# Substitutions in a minibinder against a cupin domain-containing protein

The target is a cupin domain-containing protein from Brevundimonas.

Target sequence: MMTAAEIIALLELQPLEGGGHHREIFRDPREVDGRSMGVTAYLLLEAGEVSAWHRVEATELWQYYDGAPLEMQIAGAVTVTATVGPGLTGDQQPQLAVPTGAWRTARSLGPWTLIGTTVAPGLNLGGGFALAPEDWSPA

Starting binder sequence: MSLFEELHAHFPGLTAWYLRQVIKELAKKHGLSEEEVIRILLQFAEETPEPEHMLFSEFVKKVLARR

Modelled complex:
Amino acid sequence: MMTAAEIIALLELQPLEGGGHHREIFRDPREVDGRSMGVTAYLLLEAGEVSAWHRVEATELWQYYDGAPLEMQIAGAVTVTATVGPGLTGDQQPQLAVPTGAWRTARSLGPWTLIGTTVAPGLNLGGGFALAPEDWSPA
Amino acid sequence: MSLFEELHAHFPGLTAWYLRQVIKELAKKHGLSEEEVIRILLQFAEETPEPEHMLFSEFVKKVLARR
């Protein structure tokens, strides 16, 4: 089994503000209203790393690739908890769509989790992504 | 068409799974049945012009503010 450090090196992942390591894989050159039709990336979260609460102005798919399952919380007026992972018989979802504008946080349930993310449409340069303030939590 | 399917049709950008989880959590939080939650959300959706154009979290907040 590969270590997180080996994966980071192999996939050329970079630290991400808000937690984890990340690299954009594909950005559709076609656009709608100045936004790419879709952007995909790798995201690696290690034990003890928590993706800070954040939101995205697009539907975002989280797709399991390898490692331990990932626990997500998706918050609005209520908070929904989901497990993204390979265990089809164990109430895990190998992919999960997070609605546009929903706050979410994630953590690996083991040494690391490797996932793919896809946003459609893609985010504008410097826009469409927000980190929650420090000490913020959903109601 | 079920009441759930009618509600979901107002929010085609949501998966059925996610909408069901929100309904379940709202029912638990407010001491209602899931069917009661669906009826409340559906009524508000039918009264709201183009509800799919607002963020679903904002839609739910507006429904809660009316209670």
């Amino acid at each position: 089994m590969m270590t997180a450090a080996e994966i980071i090196a192999l996939l050329e992942l970079q630290p991400l503000e808000g937690g984890g390591h990340h690299r954009e894989i594909f950005r559709d050159p076609r656009e709608v209203d100045g936004r790419s039709m879709g952007v995909t990336a790798y995201l690696l979260l290690e034990a003890g790393e928590v993706s800070a609460w954040h939101r995205v102005e697009a539907t975002e798919l989280w797709q399991y690739y390898d490692g331990a399952p990932l626990e997500m919380q998706i918050a609005g007026a209520v908070t929904v908890t989901a497990t993204v992972g390979p265990g089809l018989t164990g109430d895990q979802q190998p992919q999960l769509a997070v609605p546009t504008g929903a706050w979410r946080t994630a953590r690996s349930l083991g040494p690391w989790t490797l996932i793919g993310t896809t946003v459609a449409p893609g985010l504008n340069l410097g826009g469409g992504f927000a980190l929650a303030p420090e000490d913020w939590s959903p109601a | 068409m079920s009441l759930f399917e009618e509600l979901h049709a107002h929010f085609p950008g949501l998966t059925a799974w996610y909408l069901r989880q929100v309904i379940k959590e709202l029912a638990k939080k407010h001491g209602l049945s899931e069917e009661e939650v669906i009826r409340i959300l559906l009524q508000f959706a039918e009264e709201t012009p183009e509800p799919e154009h607002m963020l679903f979290s904002e839609f739910v907040k507006k429904v809660l503010a009316r209670r």

All structures and binding outcomes are in silico predictions from a model's assessment of the interface, not measurements.

## Step 1: V22L/E25A

Val22 and Glu25, in helix 2 of the binder, both rest against target Val78. The V22L/E25A variant is a poorer predicted binder, so the starting design remains the parent sequence, the one on which the next substitutions are made. No reliable bound structure is obtained. Leucine may crowd Val78, or alanine may be too short to cover it.

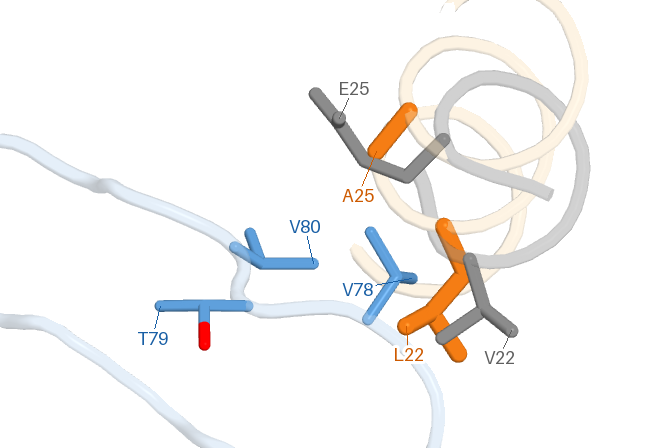
V22L/E25A near target Val78, Thr79 and Val80, with old side chains in gray, new ones in orange and target residues in blue. In every panel, a dashed line is a polar contact in that particular model; only those that persist from model to model count as bonds in the text.

## Step 2: W17R

Binder Trp17, in helix 2, lies across target Val80, Ala82, Gln93 and Leu96. W17R is predicted to be deleterious and is dropped. Of those partners, arginine keeps only Gln93. It forms a hydrogen bond to the backbone of target Asp91, and binder Gln21 gains one to that of target Thr81, but these apparently cannot replace the nonpolar surface buried by the indole ring.

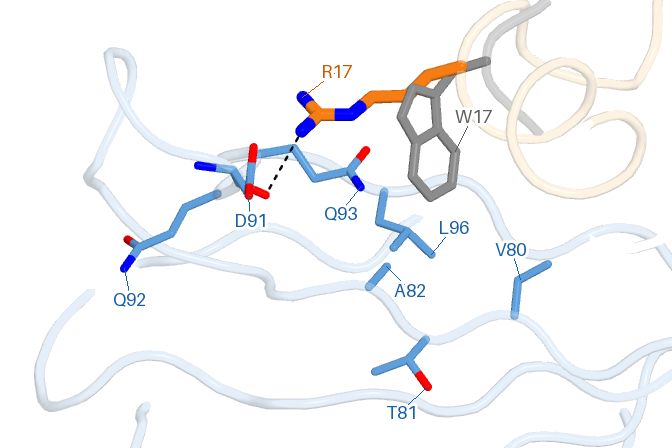
W17R with target residues including Val80, Ala82, Asp91, Gln93 and Leu96.

## Step 3: L14V/W17T

This step shortens both Trp17 and Leu14, a binder loop residue that contacts target Pro99. The result is a far poorer predicted binder and is discarded. The model cannot place it with confidence, plausibly because valine and threonine are too small to span the target's hydrophobic surface.

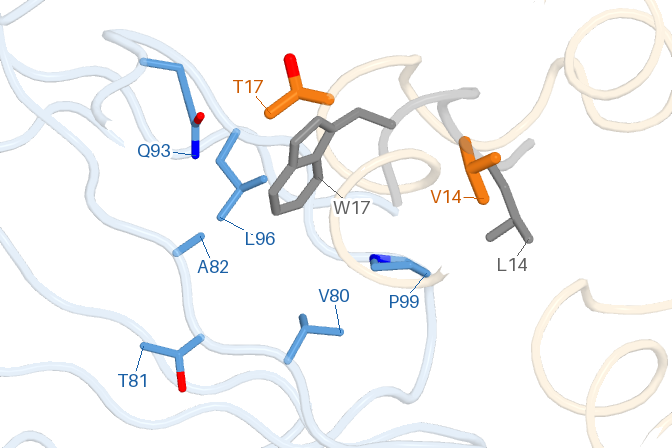
L14V/W17T near target Val80, Ala82, Gln93, Leu96 and Pro99.

## Step 4: K62E

Lys62, in binder helix 4, has no persistent contact with the target. Reversing its charge is predicted to be neutral, and the parent sequence is kept. Glu62 also stays off the interface, which probably explains the tolerance. Neighboring Lys61 gains a contact with target Ala77, without evident benefit.

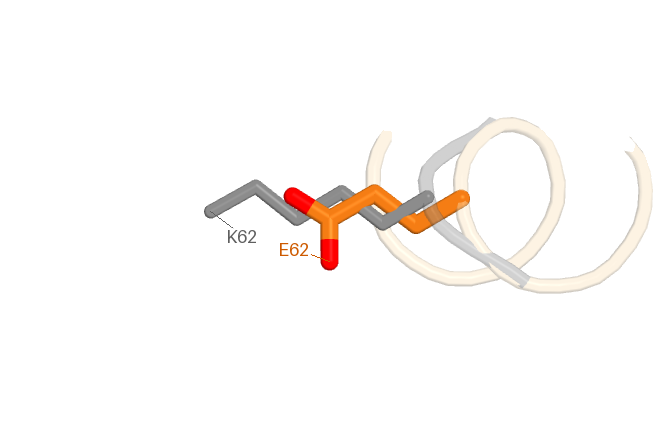
K62E, with no target residue close enough to be drawn.

## Step 5: Y18K/E25R

In binder helix 2, Tyr18 sits among target Ile74, Val80 and Pro99, while Glu25 meets target Val78. Making both positions basic is predicted to be strongly deleterious, and neither substitution is kept. No dependable binding mode emerges. A charged lysine is likely a poor substitute for an aromatic ring in nonpolar surroundings, although Arg25 may contribute.

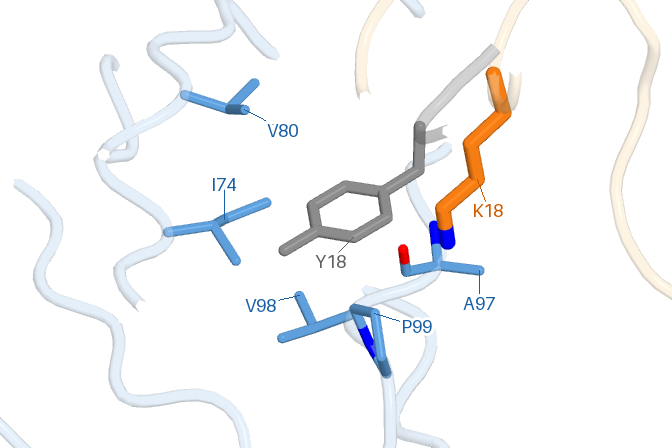
Y18K, with the variant laid onto the earlier design's pose, near target Ile74, Val80 and Pro99.

## Step 6: L26I/L55F

Binder Leu26, in helix 2, touches target Val78, and binder Leu55, in a loop, touches target Thr100. L26I/L55F is predicted to be neutral and is not adopted. Ile26 maintains the Val78 contact, and Phe55 reaches target Gly101 as well as Thr100. Both remain hydrophobic and seem to do much the same work as the leucines.

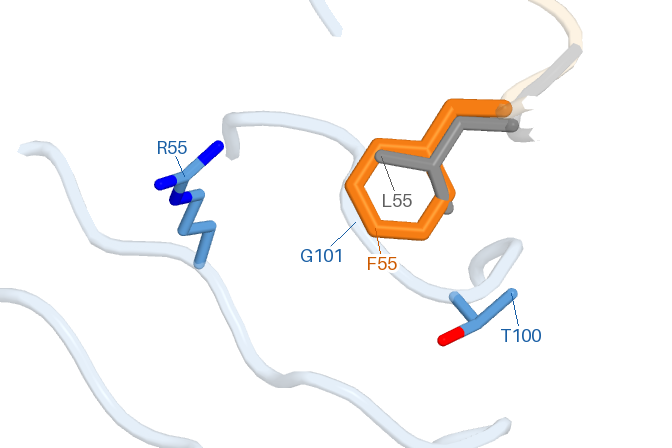
L55F beside target Arg55, Thr100 and Gly101.

## Step 7: L14G/W17M

Binder Leu14 loses the side chain that meets target Pro99, while Trp17, which covers target Val80, Ala82, Gln93 and Leu96, becomes methionine. This variant is a far poorer predicted binder and is set aside. Its position on the target is uncertain. Glycine may loosen the loop, and methionine, though hydrophobic, lacks the broad face of tryptophan.

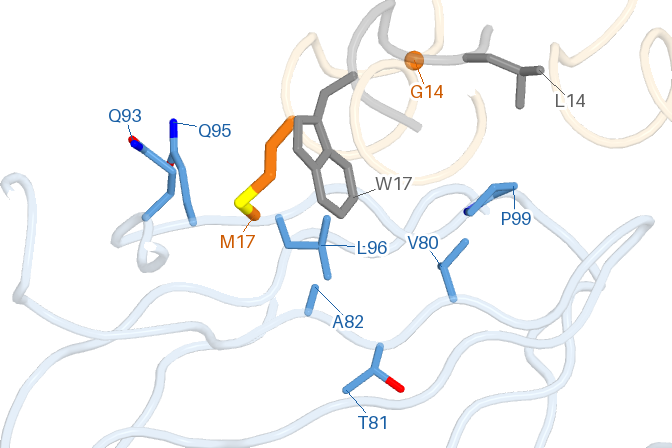
L14G/W17M near target Val80, Ala82, Gln93, Leu96 and Pro99.

## Step 8: E25D/L64V

Binder Glu25 lies against target Val78, whereas Leu64, in helix 4, only grazes target Ala77. Shortening both is predicted to be strongly deleterious, leaving the parent sequence in place. The complex is not confidently modelled. Aspartate preserves the charge, so lost reach toward Val78 is one possible cause; the low helix propensity of valine is another.

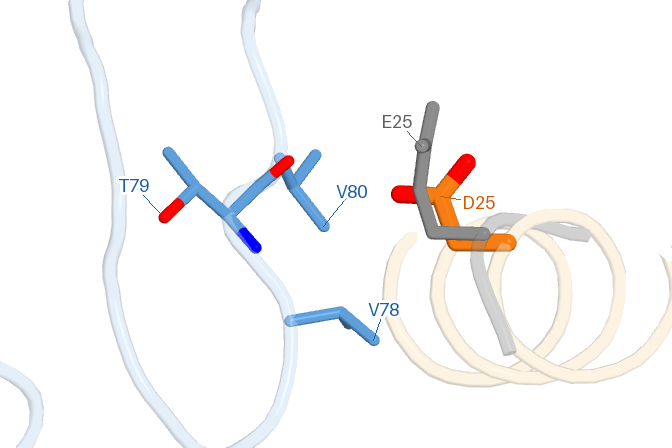
E25D beside target Val78, Thr79 and Val80.

## Step 9: E52D/S57D

Binder loop residue Glu52 makes no consistent target contact, and Ser57, in helix 4, just brushes target Gly76. E52D/S57D is a better predicted binder and becomes the parent sequence. Asp52 remains off the interface, but Asp57 settles against Gly76 and hydrogen-bonds to the backbone of target Ala77, a residue that binder Lys61 now also touches. A carboxylate suits exposed backbone amides in a loop, which may explain the gain, though neither substitution is tested alone.

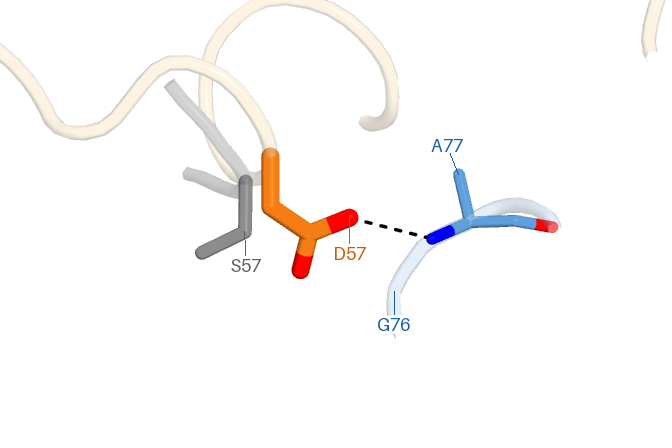
S57D beside target Gly76 and Ala77.

## Step 10: E25D/L55S

Binder Glu25 and Leu55 contact target Val78 and Thr100, respectively. E25D/L55S is predicted to be strongly deleterious and is not carried forward. No reliable pose is found, perhaps because both shorter side chains offer less nonpolar surface. The similar result in step 8 casts suspicion on E25D without isolating it.

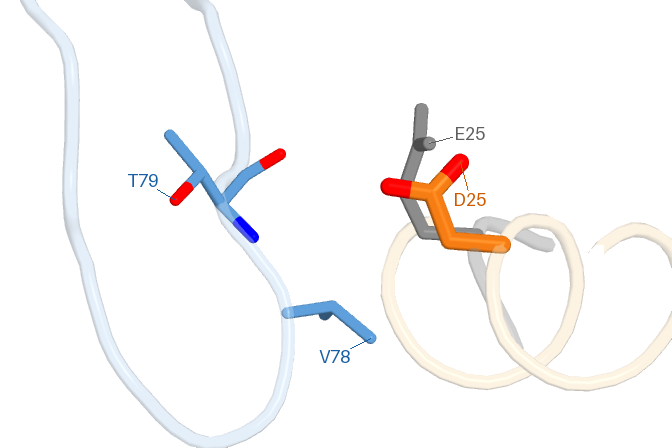
E25D near target Val78 and Thr79.

## Step 11: D57W

Binder Asp57 contacts target Gly76 and bonds to the backbone of Ala77. With tryptophan here, the design is a poorer predicted binder, so aspartate stays. Trp57 still touches Gly76 but hydrogen-bonds to the backbone of target Gly101 instead, and binder Lys61 loses its contact with Ala77. The bulky ring may hinder the approach of helix 4 to this target loop.

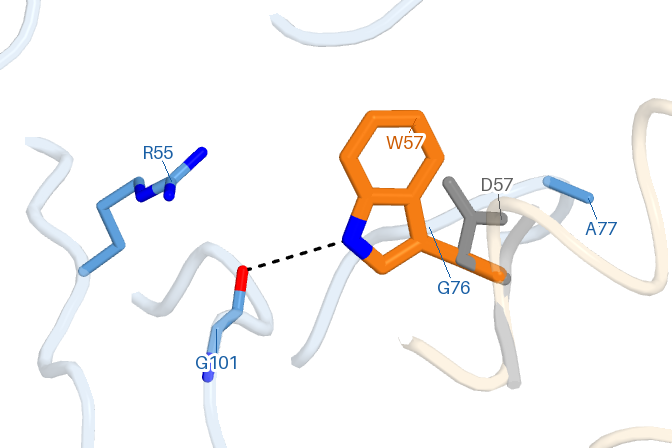
D57W with target Arg55, Gly76, Ala77 and Gly101.

## Step 12: V22W/L26I

Binder Val22 and Leu26, a helical turn apart, share target Val78 as a partner. V22W/L26I is predicted to be strongly deleterious and is rejected. The model does not settle on a bound arrangement. Since L26I is tolerated alongside L55F in step 6, crowding by Trp22 is the likelier cause.

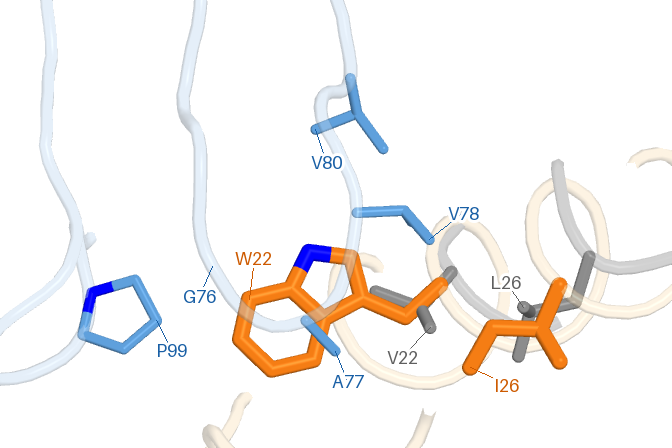
V22W/L26I near target Ala77, Val78, Val80 and Pro99.

## Step 13: A65K

Ala65, in binder helix 4, forms no lasting contact with the target. A65K is predicted to be neutral, and the parent sequence is unchanged. The lysine finds no steady partner on the target either, and its charge is presumably accommodated by solvent.

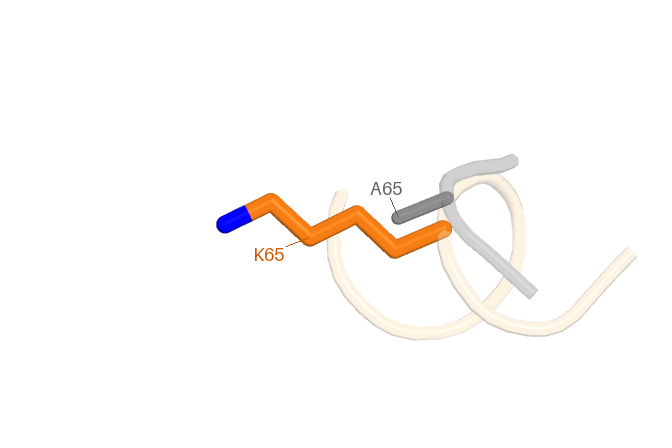
A65K, with no target residue near enough to be shown.

## Step 14: Y18H/Q21N

Binder Tyr18 contacts target Ile74, Val80 and Pro99, and Gln21, also in helix 2, leans on Val80. The double substitution gives a poorer predicted binder and is dropped. His18 retains Ile74 and Pro99 but loses Val80, which Asn21 still reaches. The smaller, more polar ring probably covers this hydrophobic patch less well, although an effect of Q21N cannot be excluded.

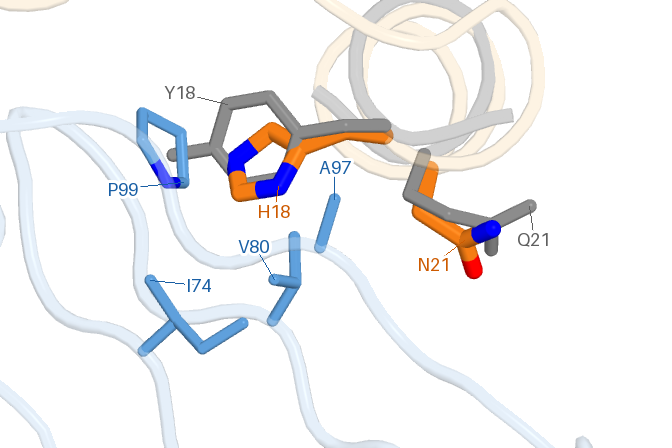
Y18H/Q21N with target Ile74, Val80, Ala97 and Pro99.

## Step 15: V22R/K29G

Binder Val22 abuts target Val78, and Lys29, further along helix 2, lightly touches target Ala77 and Val78. V22R/K29G is a far poorer predicted binder and is discarded. It yields no trustworthy complex. Arginine brings bulk and charge to a nonpolar contact and glycine tends to destabilize helices, so either could be responsible.

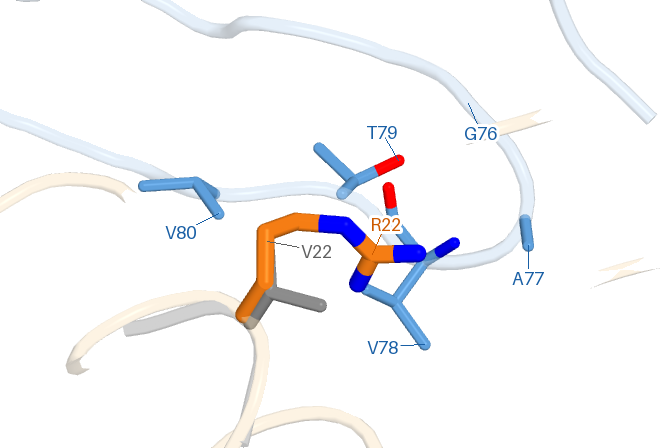
V22R, with the variant laid onto the earlier design's pose, near target Gly76 through Val80.

## Step 16: F56M

Phe56, in binder helix 4, has no stable contact with the target. F56M is predicted to be beneficial and joins the parent sequence. Met56 only skims target Ala77, but the contacts around it change. In the preceding binder loop, His53 now rests on target Pro99 and hydrogen-bonds to the backbone of Thr100, and Met54 meets target Gly76. In exchange, binder Leu55 leaves Thr100, and Asp57 gives up its Gly76 contact and its hydrogen bond to Ala77. Replacing a rigid ring with a flexible side chain may let the loop seat more favorably.

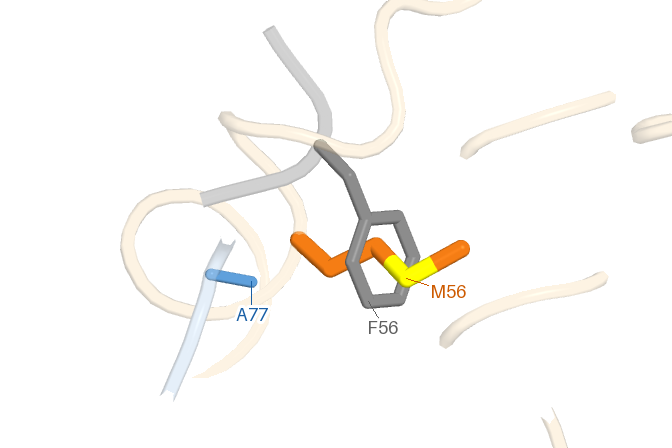
F56M near target Ala77, with the old binder laid onto the new pose.

## Step 17: V22I

This substitution adds a single carbon to binder Val22, which contacts target Val78. It is predicted to be deleterious, and valine is retained. Ile22 still meets Val78, but binder His53 loses its interactions with target Pro99 and Thr100, and Met54 loses target Gly101. Even a little extra bulk may shift the binder enough to disengage part of that loop.

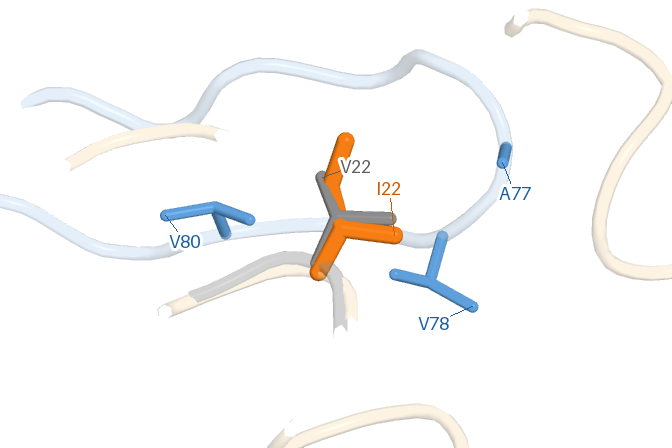
V22I beside target Ala77, Val78 and Val80.

## Step 18: L26F

Binder Leu26 also sits against target Val78. The L26F variant is a far poorer predicted binder and is not kept. Phe26 touches target Ala77 as well as Val78, yet binder His53 and Met54 lose the same interactions as in step 17. The ring may act as a wedge, adding local contact at the expense of the fit elsewhere.

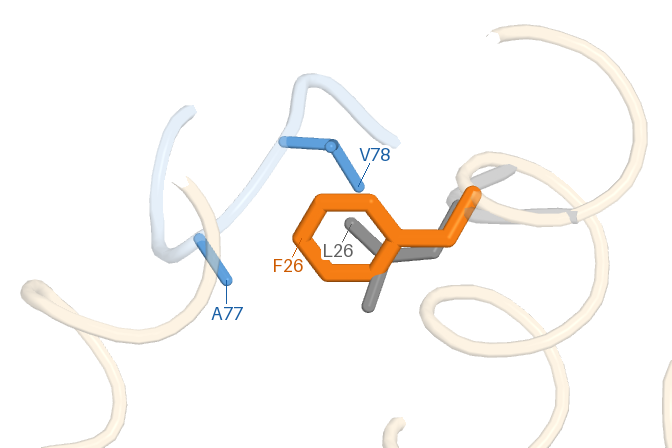
L26F beside target Ala77 and Val78.

## Step 19: V22P/D57T

In the parent sequence, Val22 contacts target Val78 and Asp57 lies against target Ala77. V22P/D57T is predicted to be strongly deleterious and is rejected. Pro22 still touches Val78, and Thr57 hydrogen-bonds to the Ala77 backbone, but binder Tyr18 loses target Val80 and Leu26 loses Val78. Losses on both sides of position 22 suggest that proline distorts helix 2, though D57T may also play a part.

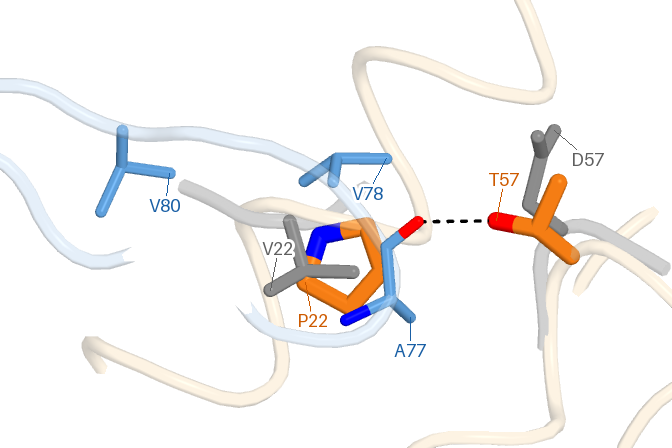
V22P/D57T with target Ala77, Val78 and Val80.

## The final design and what the target favors

The best design carries E52D/F56M/S57D, from steps 9 and 16. It is a far better predicted binder than the starting design, and its interface is modelled with confidence.

Final binder sequence: MSLFEELHAHFPGLTAWYLRQVIKELAKKHGLSEEEVIRILLQFAEETPEPDHMLMDEFVKKVLARR

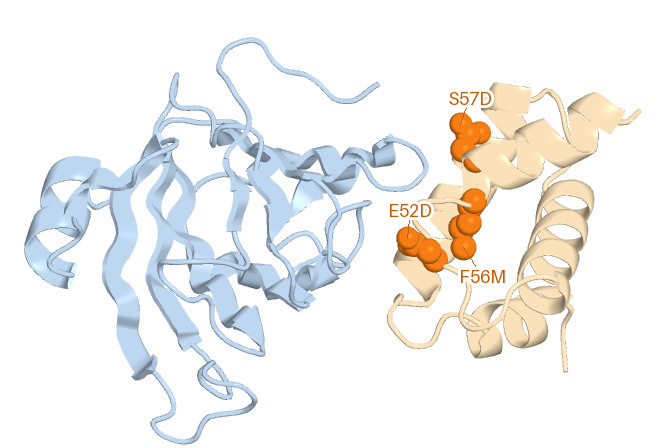
The whole final complex, with the target in pale blue, the binder in pale orange and the E52D/F56M/S57D side chains as orange spheres.

The predictions favor a binder that covers the target's nonpolar strand surface with large aromatic side chains. Binder Trp17 spans target Val80, Ala82, Gln93 and Leu96, and Tyr18 spans target Ile74, Val80 and Pro99, with binder Leu14 and Gln21 adding cover on Pro99 and Val80, respectively. Around target Val78, they favor a close fit: a small valine at binder position 22, leucine or possibly isoleucine at 26, and probably the full reach of glutamate at 25. The evidence for positions 14, 18, 21 and 25 comes only from paired substitutions.

The predicted gains arise in the binder segment facing the target loops at Gly76–Ala77 and Pro99–Ala102. There the model favors a flexible methionine at 56, which appears to act indirectly, and a compact aspartate at 57 next to target Ala77. In this arrangement, binder His53 engages target Pro99 and the Thr100 backbone, and Met54 lies over target Gly76, Gly101 and Ala102.

The predictions disfavor smaller or charged replacements for the binder's aromatics at 17 and 18, added bulk at 22, 26 or 57, and probably proline or glycine within helix 2. Charge changes at 62 and 65, off the interface, make little difference. A new hydrogen bond or contact is not enough to improve predicted binding, as W17R, D57W and L26F show, so each substitution is best judged by its effect on the whole interface.